User: The target is a bacterial acyl carrier protein.

Target sequence: MLDKIREIVVEQLGVEPEQVVMEASFTEDLGADSLDTVELIMAFEEEFGVEIPDTEAEKIKTIKDVVDYVEAHQ

Starting nanobody, numbered sequentially along the chain: QLQLVESGGGLVQAGGSLRLSCTASGSYSNMGWFRQGPGKEREFVAYINGASGRTYYADSVKGRFTISRDNAKNTLYLQMNSLKSEDTAVYYCAARVSSDRGAKVWGKGTRVTVSS

In silico complex, binder last:
């Protein structure tokens, strides 16, 4: 799961794989803006077959938040 | 270079409709509409994938807003129906530049005010 999340994040944000750690913040550490964030949420939904409504997407700030969400909703 | 110009904002009564336009001056792929209300952070409104045409909407606008694009005019639209006072915001267009490895451009915004 984390490996696939890392793959998506590296592809979309152009960061190094080593930067994609559980505690990394999409906006503060990985440089995501609002457009990047929307595209990431859509990519995670498609890859893992989950729905991420806006109320849940607002809570997703770090890589760990994505891992926790996907694990809870698969 | 890609430039985005929003238009169509204005004052509208609640329950009314308004169509925003975003004209691009270059090649782009994925585009979206975002908004920032008074004292709030910028939030997602609607998105369209340039290749697939797949659309995605924020829950708060689903069923009321429609994103579309006219490739011949290089223009992105946001049709806003059943407007509510909470839709009051500066609306921004954003796009990825298709000719420059995922570079992104943001427009300067157009103001929408929904009066009750």
């Amino acid at each position: 799961m984390l490996d696939k999340i890392r793959e998506i994040v590296v592809e979309q944000l152009g960061v190094e794989p080593e930067q994609v750690v559980m505690e990394a913040s999409f906006t503060e550490d990985l440089g995501a803006d609002s457009l990047d964030t929307v595209e990431l949420i859509m990519a995670f939904e498609e890859e893992f077959g989950v729905e991420i409504p806006d109320t849940e997407a607002e809570k997703i700030k770090t890589i760990k938040d994505v891992v926790d969400y996907v694990e809870a909703h698969q | 270079q890609l430039q985005l110009v929003e238009s169509g904002g204005g004052l509208v009564q609640a329950g009314g409709s308004l169509r925003l336009s975003c004209t691009a001056s270059g090649s782009y792929s994925n585009m979206g509409w975002f908004r920032q209300g008074p004292g709030k952070e910028r939030e997602f409104v609607a998105y369209i994938n340039g290749a697939s045409g797949r659309t995605y909407y924020a829950d708060s606008v689903k069923g009321r807003f429609t994103i579309s694009r006219d490739n011949a005019k290089n223009t992105l639209y946001l049709q806003m129906n059943s407007l509510k006072s909470e839709d009051t915001a500066v609306y921004y267009c954003a796009a990825r530049v298709s000719s420059d490895r995922g570079a992104k451009v943001w427009g300067k915004g157009t103001r929408v005010t929904v009066s009750s």

All structures and changes in binding here are computed, not measured.

What do the binder replacements Asn30→Tyr and Arg96→His do?

Model: The starting nanobody, our first reference, has no reliable placement on the target, so its contacts are unknown. This design is predicted to bind worse. It cannot be placed either, leaving the loss unexplained.

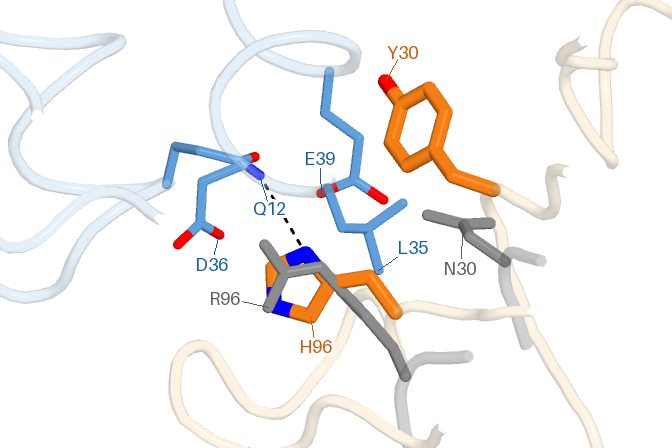
Binder Asn30→Tyr and Arg96→His, old side chains gray and new ones orange, with target Asp36 and Glu39 in blue. Dashes in these pictures mark polar contacts in a single prediction; the text counts only contacts that most of the models share.

User: What about Asn30→Tyr with Gly50→Ile?

Model: Neither original residue has known contacts. Predicted affinity is about the same, so the reference stays. Binder Tyr30 now rests against target Glu39 and Met42, while Ile50 finds no lasting partner.

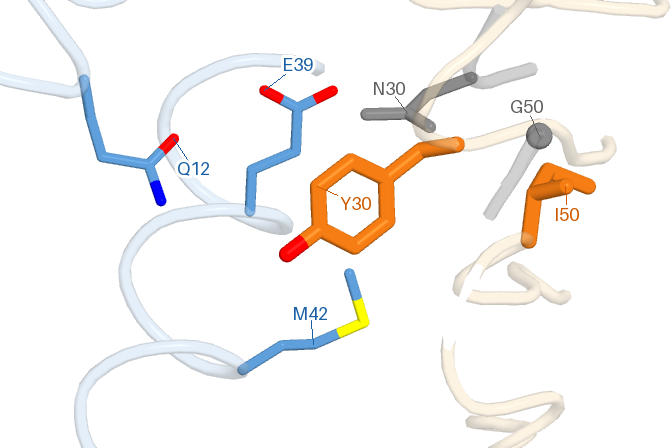
Binder Asn30→Tyr and Gly50→Ile, with target Glu39 and Met42.

User: And Asn30→Lys with Arg96→Gln?

Model: From the same uncertain start, predicted affinity decreases. No dependable binding arrangement emerges to suggest why.

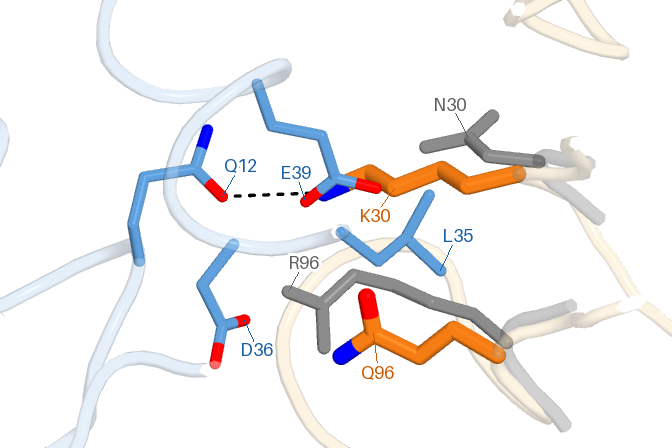
Binder Asn30→Lys and Arg96→Gln, with target Asp36 and Glu39.

User: How do Arg54→Tyr and Tyr56→Glu fare?

Model: What the old residues touch is unresolved, and predicted binding is essentially unchanged. With the new complex also uncertain, this says little about either position.

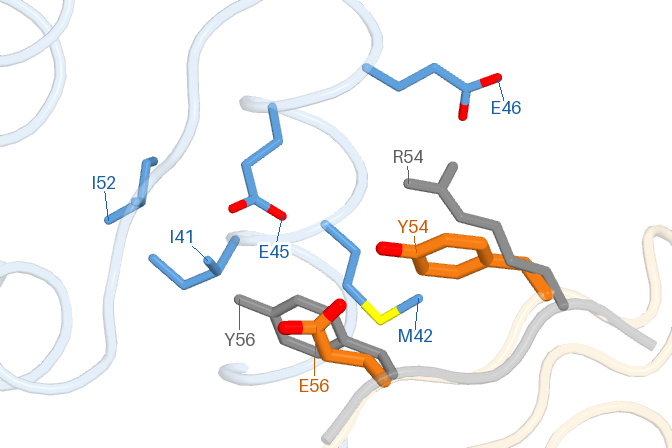
Binder Arg54→Tyr and Tyr56→Glu, with target Ile41, Met42 and Glu45.

User: What about Tyr47→Ser with Arg54→Met?

Model: Again the original contacts are unknown. The design is predicted to bind worse, and its position is too doubtful to offer a reason.

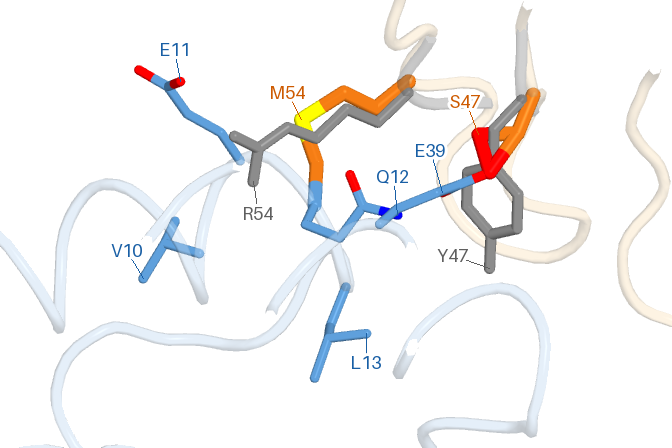
Binder Tyr47→Ser and Arg54→Met, the old binder overlaid on the new pose, with target Glu11, Gln12 and Glu39.

User: And Tyr47→Leu with Ala103→Leu?

Model: These also start without defined partners. Predicted affinity increases, and this becomes the reference. Binder Leu47 lies against Met42 on a target helix, while Leu103 makes no consistent contact. The nonpolar pairing with methionine plausibly helps, though neither replacement is tested alone.

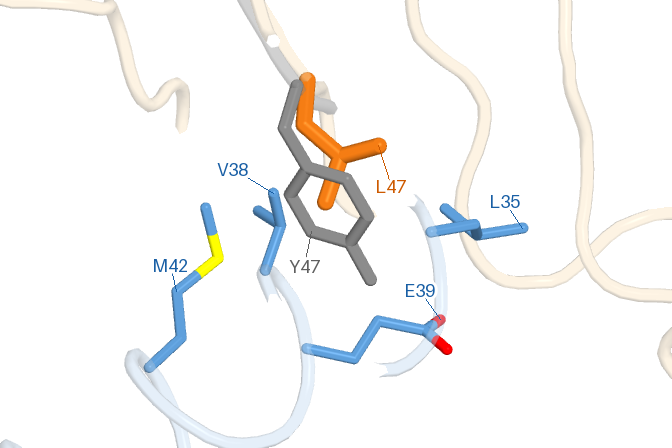
Binder Tyr47→Leu, with target Leu35, Val38, Glu39 and Met42.

User: What do Asn30→Tyr and Arg96→His do on this background?

Model: Asn30 hydrogen-bonds to target Glu39, and Arg96 forms salt bridges with target Asp36 and Glu39. The design is predicted to bind worse and no longer settles reliably on the target. Disturbing those polar links may be the cause.

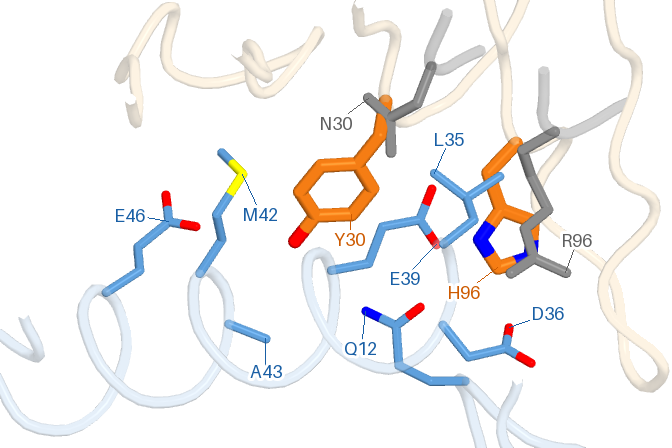
Binder Asn30→Tyr and Arg96→His, with target Asp36, Glu39 and Met42.

User: How about Ala95→Tyr and Arg101→Leu?

Model: Ala95 only grazes target Leu35, as Arg101 does target Gln12. Predicted affinity holds level, so neither replacement is kept. The larger Tyr95 still just brushes target Leu35, and Leu101 has no steady partner, suggesting that neither adds useful contact.

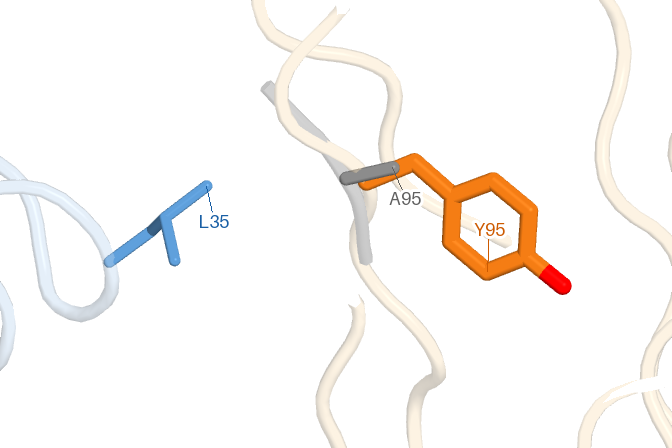
Binder Ala95→Tyr, with target Leu35.

User: And Arg54→Asn with Lys104→Tyr?

Model: Arg54 has no stable contact, but Lys104 lies against target Leu35 and forms salt bridges with target Asp33 and Asp36. Predicted affinity decreases, and the placement becomes uncertain. A likely reason is that neutral tyrosine cannot replace a positive charge beside two carboxylates, although Asn54 could contribute.

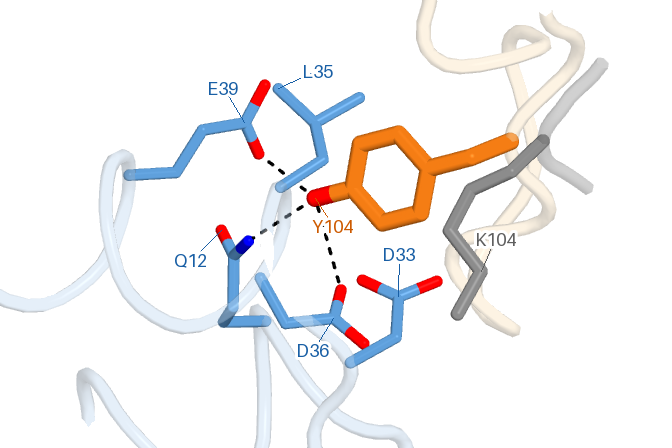
Binder Lys104→Tyr, with target Asp33, Leu35 and Asp36.

User: What happens with Asn30→Tyr and Arg54→Thr?

Model: Asn30 has its hydrogen bond to target Glu39, while Arg54 is unengaged. This design is predicted to bind better and becomes the reference. Tyr30 loses that bond but covers target Glu39 and Met42, and Thr54 reaches the same methionine. Binder Leu47 gains target Leu35 and Glu39, and binder Tyr56 gains target Val38 as binder Phe34 loses it. Broader packing along the helix probably explains the pair's benefit.

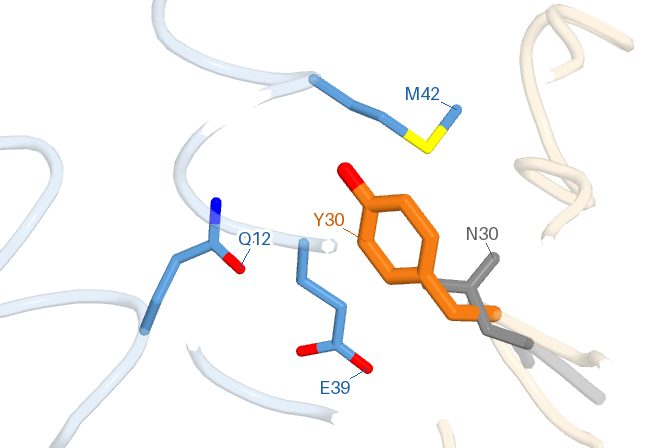
Binder Asn30→Tyr, with target Glu39 and Met42.

User: What does Arg101→Asn do alone?

Model: Arg101 skims target Glu11 and Gln12. Predicted binding is much the same, and the reference stands. Asn101 makes no persistent contact, so this position seems peripheral.

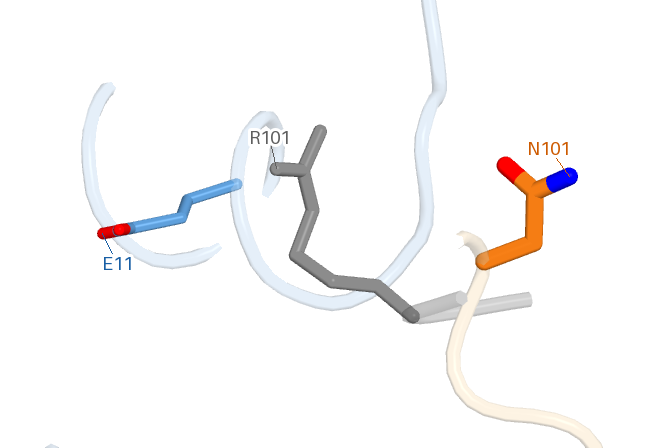
Binder Arg101→Asn, with target Glu11.

User: And Arg96→His with Val97→Asp?

Model: Arg96 pairs its charge with target Asp36 and Glu39, while Val97 has no regular partner. Predicted affinity increases, and both replacements carry forward. His96 hydrogen-bonds to target Glu39, but the salt bridges disappear, Asp97 stays unengaged, and binder Thr54 leaves target Met42. These contacts do not explain the gain. Since earlier designs with His96 fare worse, its surroundings probably matter.

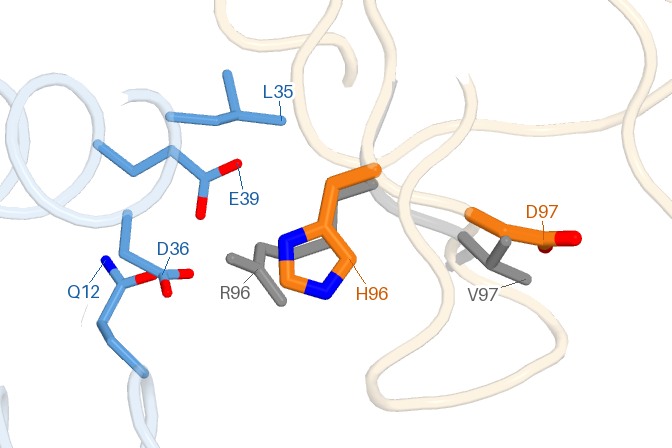
Binder Arg96→His and Val97→Asp, with target Asp36 and Glu39.

User: What about Leu47→Lys and Tyr56→Arg?

Model: Leu47 touches target Leu35, Val38, Glu39 and Met42. Tyr56 sits against target Val38, Ile41, Met42 and Glu45 and hydrogen-bonds to the target backbone at Ile52 and Asp54. The design is predicted to bind far worse, with no trustworthy placement. Although the target is acidic, this patch is largely nonpolar, so burying charges here is probably costly.

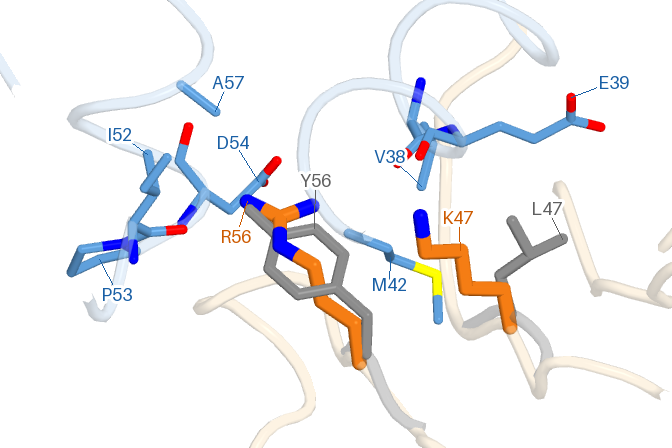
Binder Leu47→Lys and Tyr56→Arg, overlaid on the earlier pose, with target Val38, Met42 and Asp54.

User: And Leu47→Tyr by itself?

Model: Leu47 spans target Leu35, Val38, Glu39 and Met42. With tyrosine, predicted affinity decreases. Yet Tyr47 keeps those partners and adds a hydrogen bond to target Glu39, while binder Ala94 and Trp106 reach target Leu35. The contacts leave the loss unexplained, and show that an extra hydrogen bond need not help.

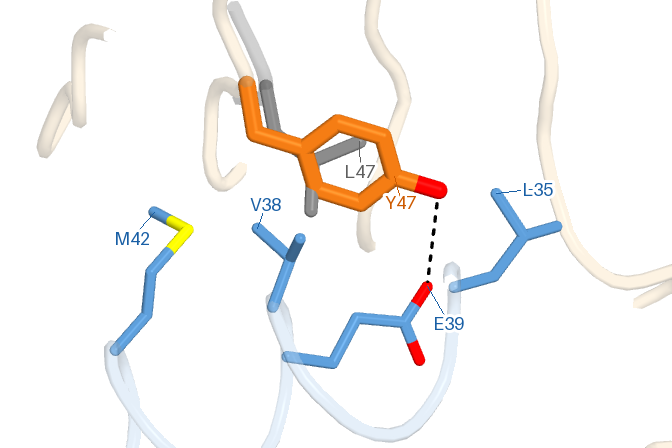
Binder Leu47→Tyr, with target Leu35, Val38, Glu39 and Met42.

User: How do Tyr30→Lys and Tyr56→His fare?

Model: Tyr30 covers target Glu39 and Met42, and Tyr56 links that helix to the backbone of target Ile52 and Asp54. Predicted affinity decreases sharply, and the complex becomes ill-defined. Losing both large rings around target Met42 may be responsible, though their shares cannot be separated.

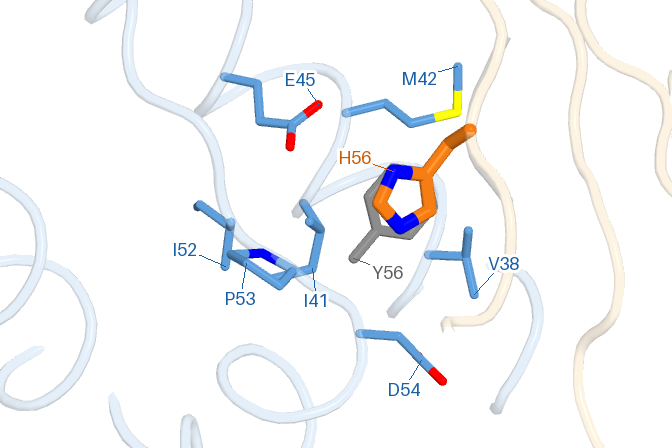
Binder Tyr56→His, overlaid on the earlier pose, with target Met42, Ile52 and Asp54.

User: What about Tyr28→Phe, Leu47→Tyr and Gly50→Ile together?

Model: Of the old residues, only Leu47 steadily touches the target, between Leu35 and Met42. The design is predicted to bind better and is the new reference. Tyr47 again hydrogen-bonds to target Glu39, and binder Ala94 and Trp106 again meet target Leu35. Phe28 and Ile50 have no lasting target contact. Because Tyr47 alone is unfavorable, one or both may help indirectly, perhaps by shaping the binder's loops.

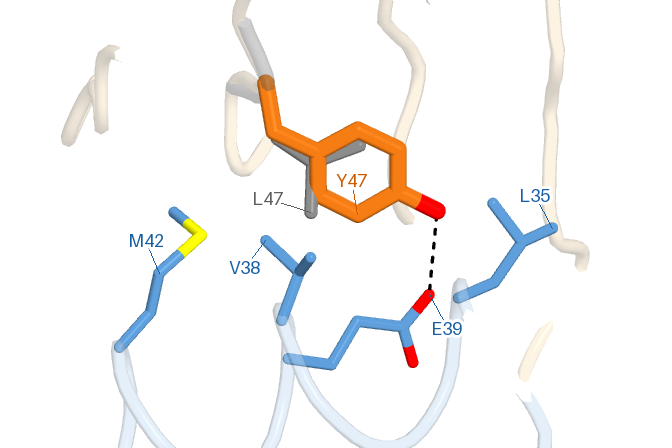
Binder Leu47→Tyr, with target Leu35, Val38, Glu39 and Met42.

User: What does Tyr56→Ser do?

Model: Tyr56 rests on target Val38, Ile41, Met42 and Glu45 while bonding to the backbone of target Ile52 and Asp54. Predicted affinity decreases. Ser56 retains only target Met42, and binder Asp59 loses target Thr55, gaining a backbone hydrogen bond with target Asp54 but approaching its like charge. Serine appears too short to span tyrosine's site.

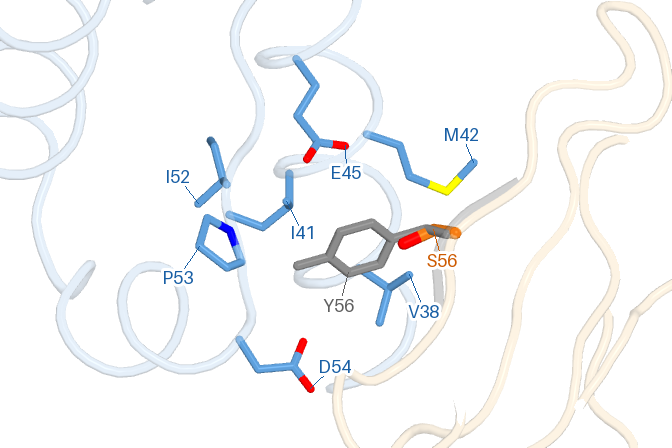
Binder Tyr56→Ser, with target Val38, Ile41, Met42 and Ile52.

User: And Tyr30→Phe?

Model: Tyr30 contacts target Glu39 and Met42. Without its hydroxyl, the design is predicted to bind better and becomes the reference. Phe30 touches only target Glu39, so added contact is not the explanation. Perhaps it avoids partly burying a hydroxyl that has no hydrogen bond to the target.

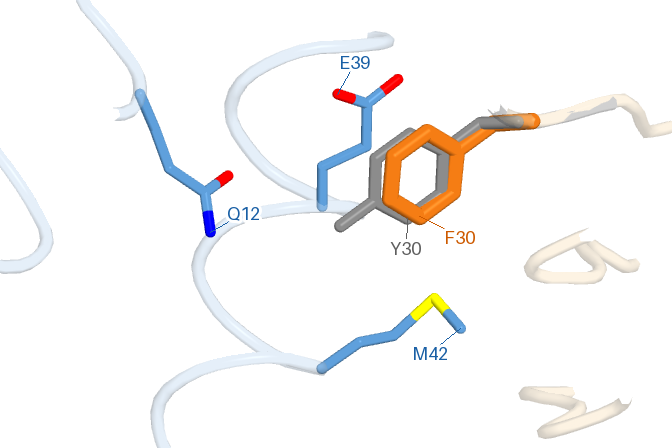
Binder Tyr30→Phe, with target Glu39 and Met42.

User: What about Tyr47→Ser with Tyr56→Asn?

Model: Both tyrosines lie on the target helix, Tyr47 hydrogen-bonding to target Glu39 and Tyr56 to the backbone beyond. Predicted affinity decreases greatly. Ser47 merely brushes target Val38 and Met42, and Asn56 keeps only that methionine. Binder Phe30 and Phe34 pick up target Val38, but binder Asp59 loses target Pro53 and its hydrogen bonds to target Thr55. The small polar side chains probably leave the nonpolar patch poorly covered.

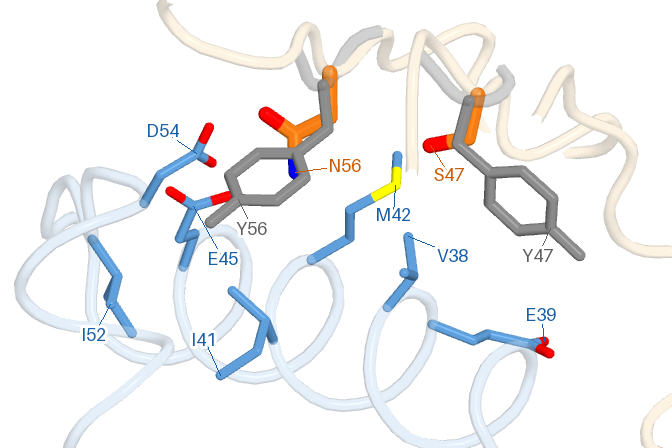
Binder Tyr47→Ser and Tyr56→Asn, with target Val38, Glu39 and Met42.

User: Which design is best overall, and what does this target want?

Model: The best carries Tyr28→Phe, Asn30→Phe, Gly50→Ile, Arg54→Thr, Arg96→His, Val97→Asp and Ala103→Leu, with position 47 back at tyrosine. It has a confidently modelled interface and is predicted to bind far better than the start.

Its sequence: QLQLVESGGGLVQAGGSLRLSCTASGSFSFMGWFRQGPGKEREFVAYINIASGTTYYADSVKGRFTISRDNAKNTLYLQMNSLKSEDTAVYYCAAHDSSDRGLKVWGKGTRVTVSS

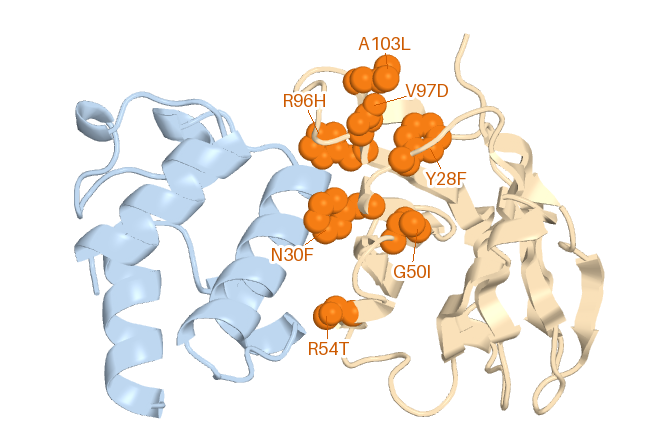
The whole final complex, target pale blue and binder pale orange, with side chains that differ from the start as orange spheres.

The predictions favor covering the target's helical patch of Leu35, Val38, Ile41 and Met42 with large, uncharged side chains. At binder position 56, that means tyrosine, which also reaches the target backbone. Position 47 takes leucine or tyrosine, the latter favored here when accompanied by Phe28 and Ile50. Binder Phe34, Phe44, Thr54, Ala94 and Trp106 complete the cover.

Around this patch, the predictions favor binder Phe30 against target Glu39, binder His96 hydrogen-bonding to that glutamate in a background containing Thr54 and Asp97, and a positive binder Lys104 beside target Asp33 and Asp36. Binder Asp59 holds the target's Pro53 to Thr55 stretch.

They argue against shrinking Tyr56, placing charged or small polar residues at 47 and 56 together, and probably giving up the charge of Lys104. Positive charge seems useful where it meets particular carboxylates, rather than anywhere on this acidic target.